User: The target is a DUF721 domain-containing protein from Bacteroidota.

Target sequence: MPVRKSNELSLKEALEGLIHDFGLRGRLDEQAVRAVWPEVAGAMIARHTLKLDLRNGKLTVKVDSAPLREELHYMRSAITELLNRKLERQVVVEIRIA

Starting binder: DQVRREAQMARDTPGDSPTNQRIREIAGLLAEILEGPPPRTPEARAREDRRLRRLAELLVEANRLERAARQ

Predicted structure:
């Protein structure tokens, strides 16, 4: 079995293994998206966001304003790119505007 | 000698580095989430969601600090 190379890698790897083994990655990713959403989409859109759900890479967004909904539709690719950059992983593959 | 002794005391005093404090908080939140029963009420679910959000924030910040230190 593998010989330990570094102490800090073993602890981080153990935590990530627990996250994986207990199936928490999807829920954590959803909460991570929610945590960075105001910074990515801006305060106005964040304040008007009714639904922000992540499942299998598909981020479902619902806002309570038709002009903001149309703006989000136009910005989907930019928001996807910025979200993944902030999260430093390919978390969001597609944005669906409900 | 003095330098070696001071280095040993720093390692033996857990939690004095920001990275170590963050790791312990992450582990504590994870333990609370895994050891609790599945939430049955909206209030229990909201509490679990807040813990998950805090955990997600800490993991994102830890990755950011690791990346900055590598630069």
């Amino acid at each position: 079995m593998p010989v330990r190379k570094s102490n800090e890698l073993s602890l981080k790897e153990a935590l990530e293994g627990l996250i994986h083994d207990f199936g928490l990655r999807g829920r954590l990713d959803e909460q991570a998206v929610r945590a960075v959403w105001p910074e990515v989409a801006g305060a106005m859109i964040a304040r008007h966001t009714l639904k922000l759900d992540l499942r299998n890479g598909k981020l479902t967004v619902k806002v309570d304003s038709a002009p903001l909904r149309e703006e989000l539709h136009y910005m989907r690719s930019a928001i996807t790119e910025l979200l993944n950059r902030k999260l430093e992983r390919q978390v969001v593959v597609e944005i669906r505007i409900a | 000698d003095q330098v070696r002794r001071e280095a040993q005391m720093a390692r033996d005093t857990p939690g004095d580095s920001p990275t170590n404090q963050r790791i312990r908080e992450i582990a504590g939140l994870l333990a609370e989430i895994l050891e609790g029963p599945p939430p049955r009420t909206p209030e229990a679910r909201a509490r679990e969601d807040r813990r998950l959000r805090r955990l997600a924030e800490l993991l994102v910040e830890a990755n950011r600090l690791e990346r900055a230190a590598r630069q």

Every structure and effect on binding here is a computed prediction, not a measurement. For the first trial, is V60->I in the binder good or bad for binding?

Advisor: Good, by the prediction, so it becomes the current lead. On binder helix 3, V60 only grazes target K86 and L87. Isoleucine is one carbon larger and rests against target A32 and L87, which suggests it fills this hydrophobic patch better.

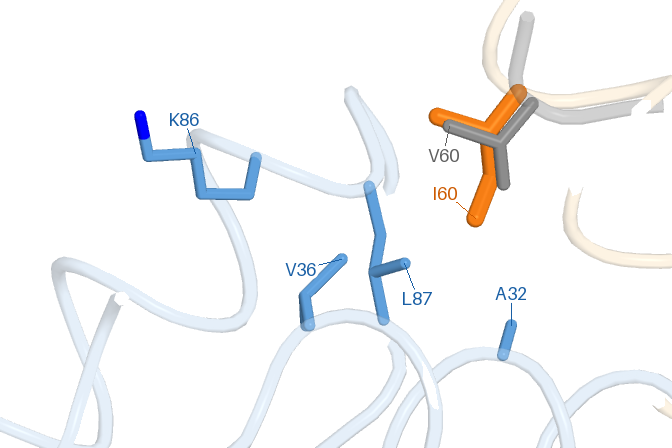
V60->I, with the old side chain gray, the new one orange, and target A32, V36, K86 and L87 blue. Here and below, any dashes link polar atoms that lie close in one sampled model; the description keeps to bonds found in a majority of the models.

User: Would you keep the A27->E/E57->G variant or drop it?

Advisor: Drop it; predicted binding suffers. A27 on helix 2 brushes target L15, and E57 on helix 3 brushes target A35, while neither new residue holds a contact. The binder shifts, parting its L30 from target I19 and its A56 from target Q31. A charge beside leucine or a helix-loosening glycine could be responsible.

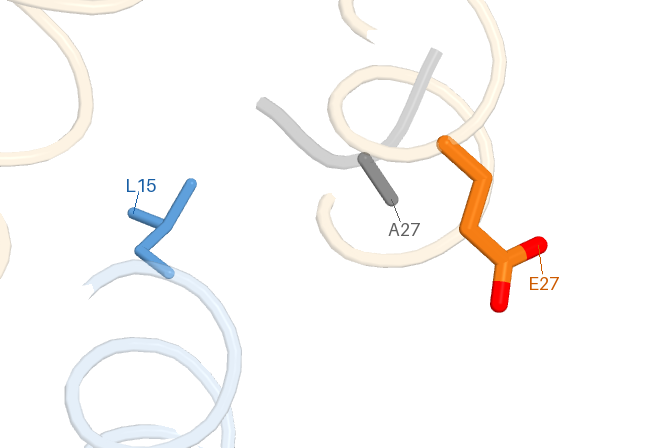
A27->E beside target L15.

User: Is R45->P an improvement over the current lead?

Advisor: No, it is a predicted step backward. R45 on helix 3 sits near the like charge of target R27, and proline makes no lasting contact. Proline lacks a backbone amide hydrogen, so disturbing the helix may cost more than easing that repulsion gains.

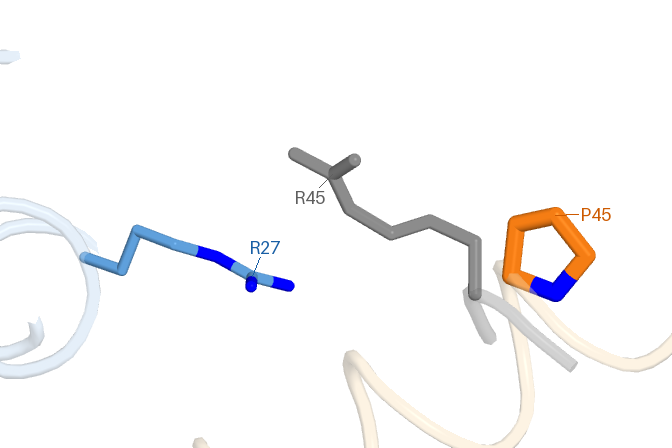
R45->P beside target R27.

User: How does I60->L alter the way the binder recognises the target?

Advisor: Modelled recognition is essentially unchanged, and I60 stays. Both side chains lie against target A32 and L87, so this patch seems to care more about hydrophobic bulk than about where the chain branches.

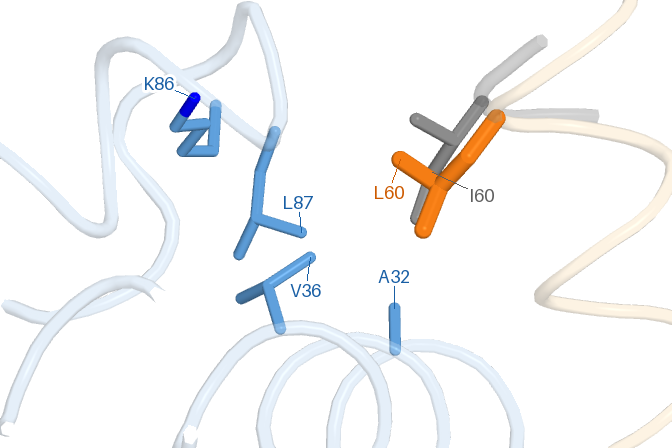
I60->L with target A32, V36, K86 and L87.

User: Would R5->A be preferred over the current lead?

Advisor: No; neither is predicted to bind better, so R5 stays. Neither residue holds a target contact from this spot on helix 1, which probably explains the indifference.

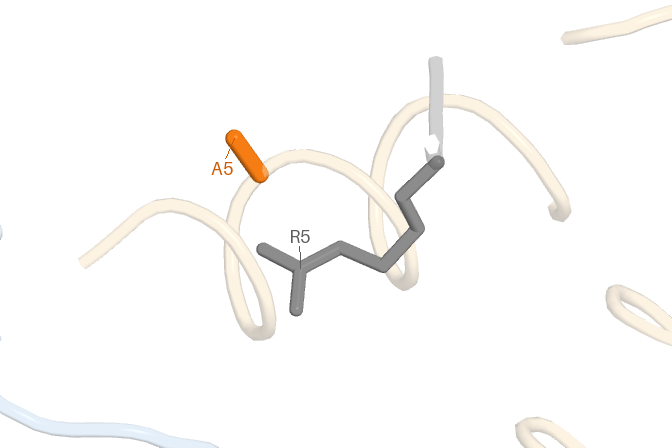
R5->A, with the old binder laid onto the new pose and no target residue near enough to draw.

User: Were the binder to carry E57->R/N63->V, how would it fare?

Advisor: Worse than the current lead, the prediction says. On helix 3, R57 leans more fully on target A35, while V63 gives up the hydrogen bond to target K12 and meets target E88. Binder R53 gains a hydrogen bond to target Q31 but also approaches the positive target R34. That repulsion or the lost bond may outweigh the added contacts.

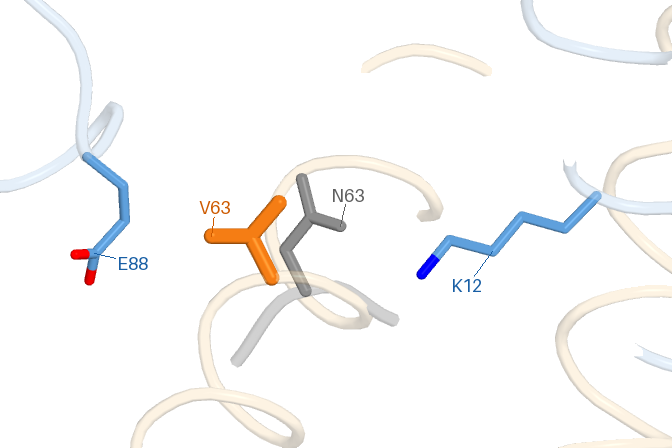
N63->V with target K12 and E88.

User: Is E48->Q good or bad for binding?

Advisor: Neither, as computed, so E48 stays. This helix 3 glutamate forms a salt bridge with target R27, which glutamine only skims. Binder R45 also ceases to sit near that arginine, so reduced repulsion may offset the loss.

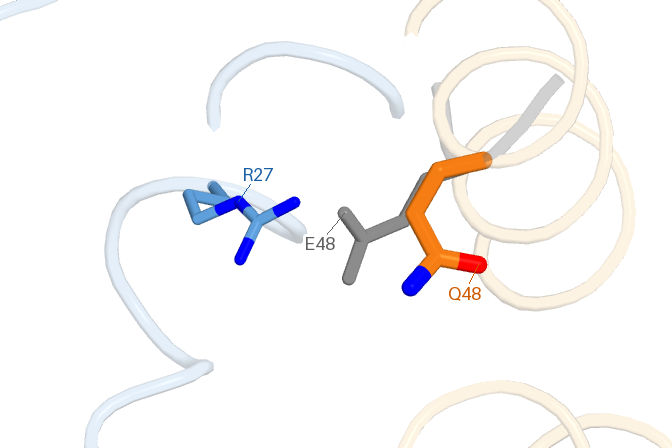
E48->Q beside target R27.

User: Would you keep L52->K/R53->K or drop it?

Advisor: Drop it; predicted binding suffers badly. On helix 3, L52 lies against target R27 and L28, and R53 stretches over target Q31, R34 and A35. The variant cannot be placed reliably, so its contacts are unknown. Swapping leucine for a positive charge beside target R27 is a plausible cause, though the two replacements are not separated.

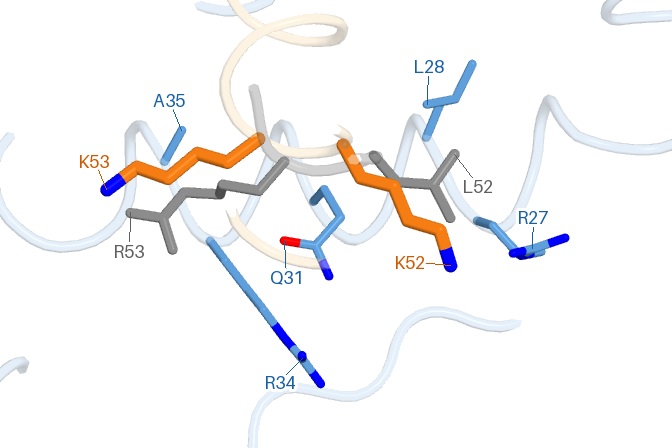
L52->K/R53->K with target R27, L28, Q31, R34 and A35.

User: Does E48->F improve on the current lead?

Advisor: No, it is predicted to be on par, and E48 remains. Phenylalanine still rests on target R27, but the salt bridges to that arginine from binder positions 48 and 49 both go. Together with the glutamine result, this suggests the charge at 48 is dispensable.

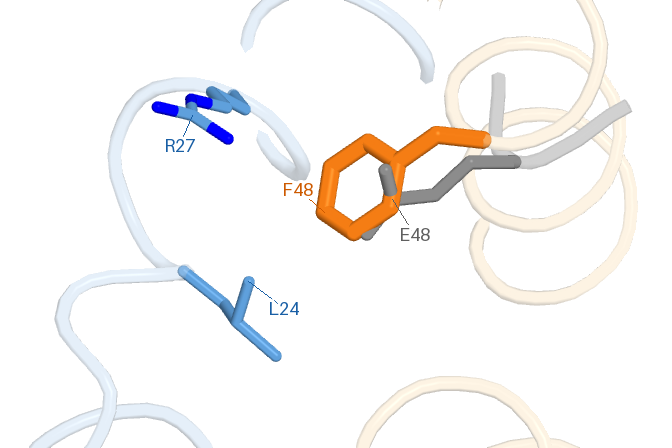
E48->F with target L24 and R27.

User: How does L59->Y alter recognition of the target?

Advisor: Predicted recognition improves, making this the current lead. L59 on helix 3 only just reaches target I19 and L28, whereas tyrosine settles against both. The longer aromatic side chain probably closes a gap over these hydrophobic residues.

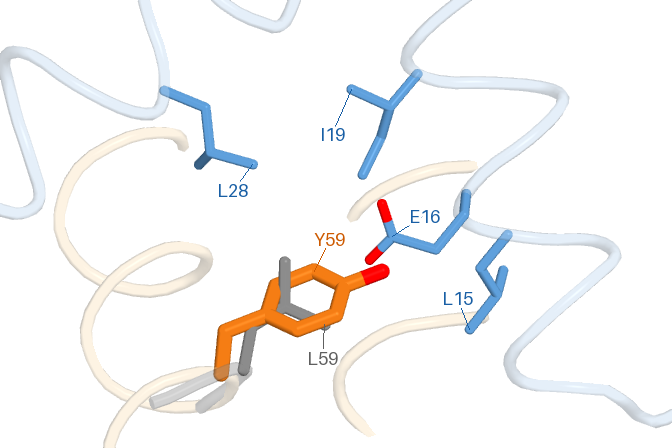
L59->Y with target L15, E16, I19 and L28.

User: Would A56->I/Y59->Q be preferred for engaging the target?

Advisor: No, the current lead is expected to bind far better. A56 on helix 3 fits against target Q31 and A32, and Y59 covers target I19 and L28. No trustworthy arrangement emerges for the variant. Isoleucine may crowd a space suited to alanine, and polar glutamine may cover the hydrophobic surface poorly, but neither can be singled out.

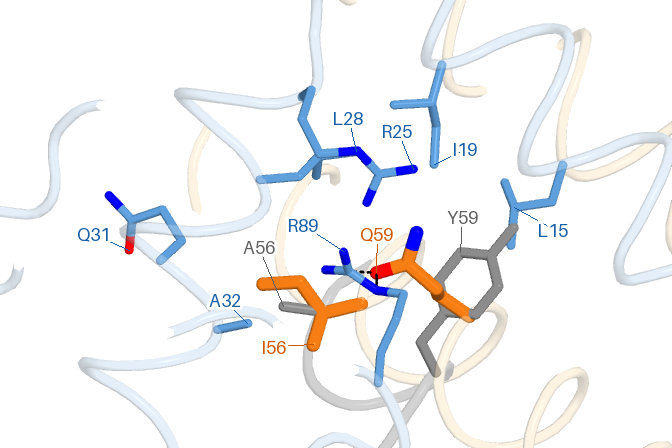
A56->I/Y59->Q with target residues including I19, L28, Q31 and A32.

User: How would the binder fare with R11->D/I23->Y?

Advisor: Better, according to the prediction, and both replacements enter the current lead. Binder position 11 on helix 1 has no stable contact before or after. On helix 2, I23 touches target L11, while Y23 spans target L11 and K12. That broader coverage is the likelier contributor, although it is not tested alone and binder L30 and L34 lose some packing.

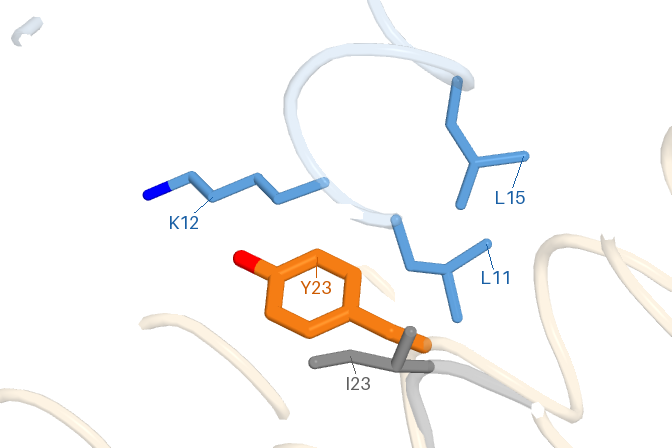
I23->Y with target L11, K12 and L15.

User: Good or bad for binding: Y23->A/E48->D?

Advisor: Bad, by a wide predicted margin, so both are dropped. Alanine merely grazes target L11 and L15, and the shorter aspartate loses the salt bridge to target R27. Binder Y59 also comes off target L28. Since position 48 tolerates glutamine and phenylalanine, the missing ring at 23 is the stronger suspect.

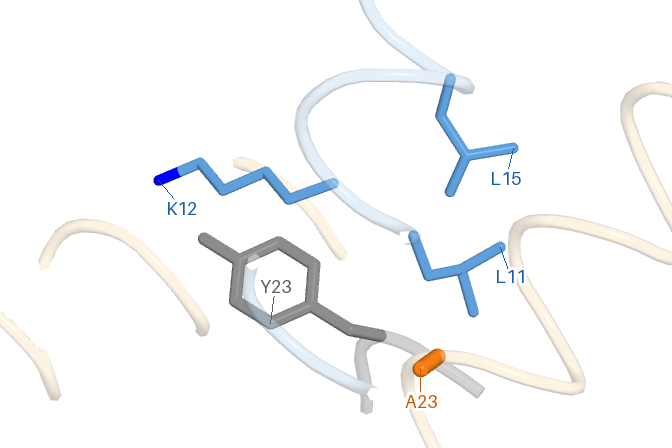
Y23->A with target L11, K12 and L15.

User: Would you keep or drop R24->Y/R53->L?

Advisor: Either way; predicted binding hardly shifts, and the current lead stands. Y24 on helix 2 makes fuller contact with target L11 than arginine does, without evident benefit. L53 covers target Q31, R34 and A35 just as R53 does, suggesting that this contact needs no positive charge.

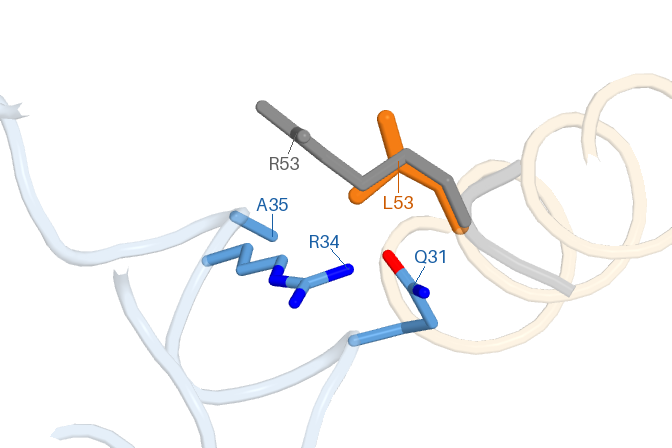
R53->L with target Q31, R34 and A35.

User: Is R53->V an improvement over the current lead?

Advisor: No, it is a large predicted step backward. Valine keeps target Q31 but loses R34 and A35, and binder E48 stops packing against target R27. Valine branches right next to the backbone and suits helices less well than arginine or leucine, so its shape may unsettle this stretch.

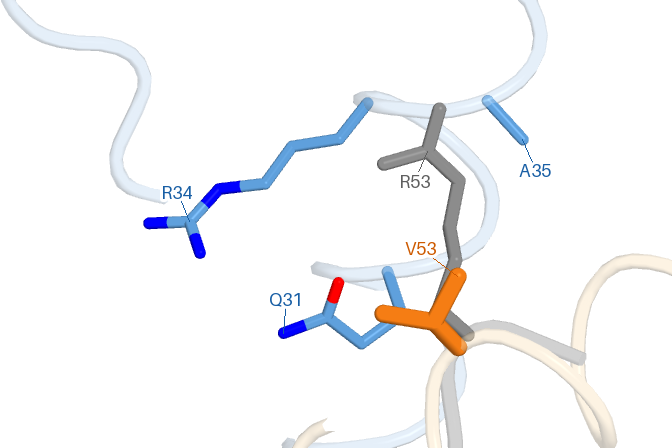
R53->V with target Q31, R34 and A35.

User: What does Y59->W/R67->H do to recognition?

Advisor: Computed recognition stays about level, so neither is carried forward. Tryptophan keeps target I19 and trades target L28 for K12, L15 and E16, while binder A27 loses target L15. Near the end of helix 3, histidine exchanges the salt bridge to target E88 for a hydrogen bond and packing. The gains and losses may cancel.

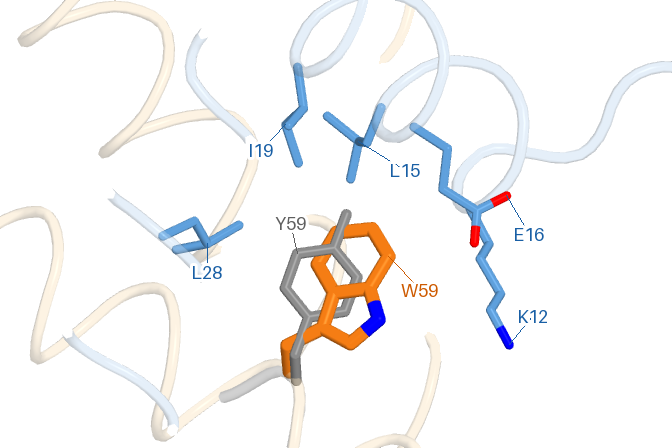
Y59->W with target K12, L15, E16, I19 and L28.

User: Would N20->L/L55->I be preferred over the current lead?

Advisor: Yes, it is predicted to bind better and takes over. N20 on helix 2 has no regular partner, whereas leucine lies against target E8, presumably along its carbon stem. On helix 3, I55 keeps the contact with target L28, which binder L52 picks up and Y59 loses. Either the added contact or this repacking could account for the gain.

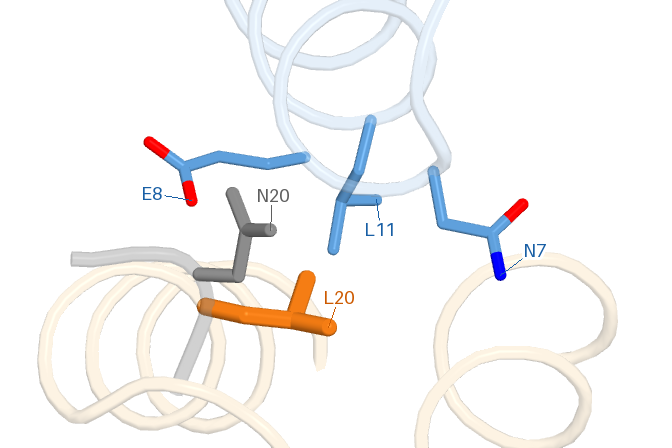
N20->L with target N7, E8 and L11.

User: Were the binder to carry E6->V/D49->E, how would it fare?

Advisor: Better, as modelled, and it becomes the current lead. On helix 1, E6 touches target L11, while valine sits among target A14, L15 and L18, a natural setting for a nonpolar group. Binder Q2 now reaches target L18 and D21, and binder V3 meets target F22. On helix 3, the longer E49 keeps the salt bridge to target R27 and adds a hydrogen bond to target Q31. Both replacements may contribute.

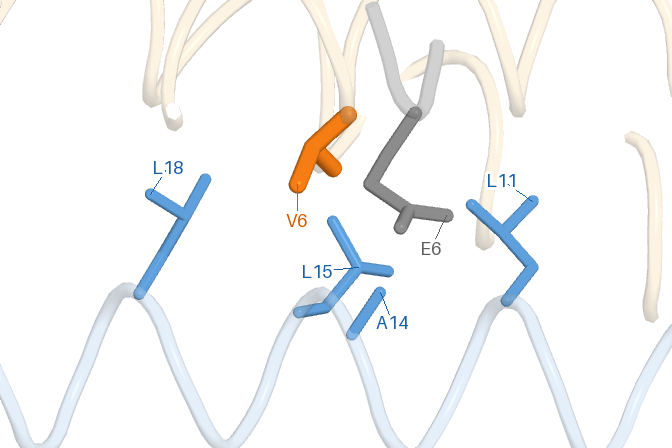
E6->V with target L11, A14, L15 and L18, the old binder laid onto the new pose.

User: Is R53->A good or bad for binding?

Advisor: Neither, in the prediction, so R53 stays. Alanine retains target Q31 and loses R34 and A35, just as valine does. Those lost contacts therefore do not explain valine's poor showing. A preference for helix-friendly residues fits better, though the two trials start from different leads.

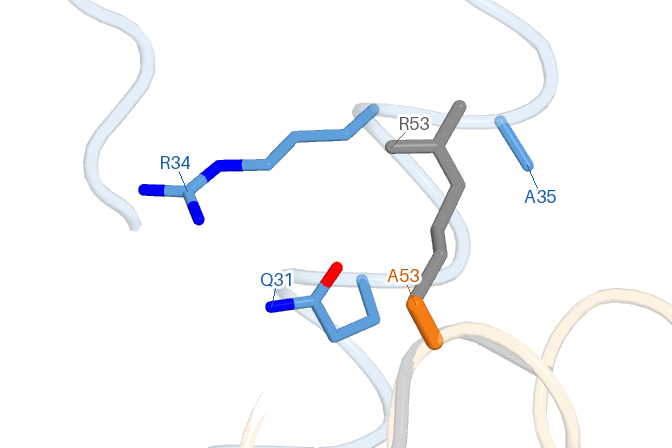
R53->A with target Q31, R34 and A35.

User: Which design is best overall?

Advisor: The one carrying E6->V/R11->D/N20->L/I23->Y/D49->E/L55->I/L59->Y/V60->I, which is predicted to bind far better than the starting binder.

Its sequence: DQVRRVAQMADDTPGDSPTLQRYREIAGLLAEILEGPPPRTPEARAREERRLRRIAELYIEANRLERAARQ

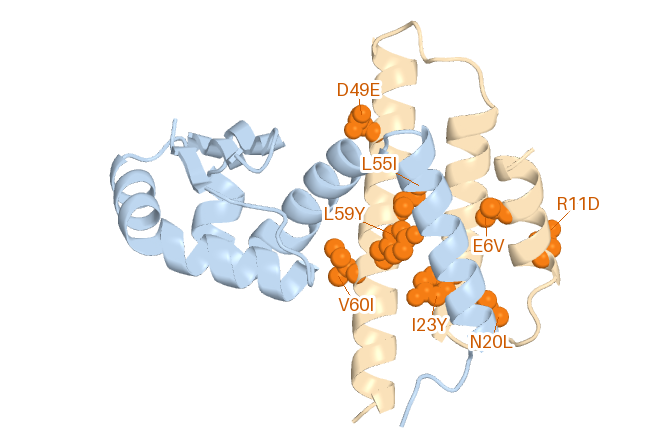
The whole final complex, with the target pale blue, the binder pale orange, and side chains that differ from the start as orange spheres.

User: What does this target want from a binder?

Advisor: The predictions favor broad hydrophobic coverage of its helices. The clearest evidence, from single replacements, is for an aromatic ring at binder position 59 against target I19, and isoleucine or leucine at 60 against target A32 and L87. Paired replacements support binder Y23 over target L11 and K12, V6 against target A14, L15 and L18, and L20 beside target E8. Binder L30 and L34 cover target L18, I19 and F22, binder L52 and I55 cover target L28, and the small A56 fits against target Q31 and A32.

Around that core, the favored design pairs binder E49 with target R27 and Q31, R64 with target E39, E66 with target K12, and R67 with target E88. Not every charge seems necessary: position 48 accepts glutamine or phenylalanine, and 53 accepts alanine or, in a paired trial, leucine.

The predictions argue against proline at binder position 45 and valine at 53. With less certainty, because the replacements come in pairs, they also disfavor charged residues at 27 or 52, bulk at 56, glycine at 57, valine at 63, and giving up the rings at 23 and 59.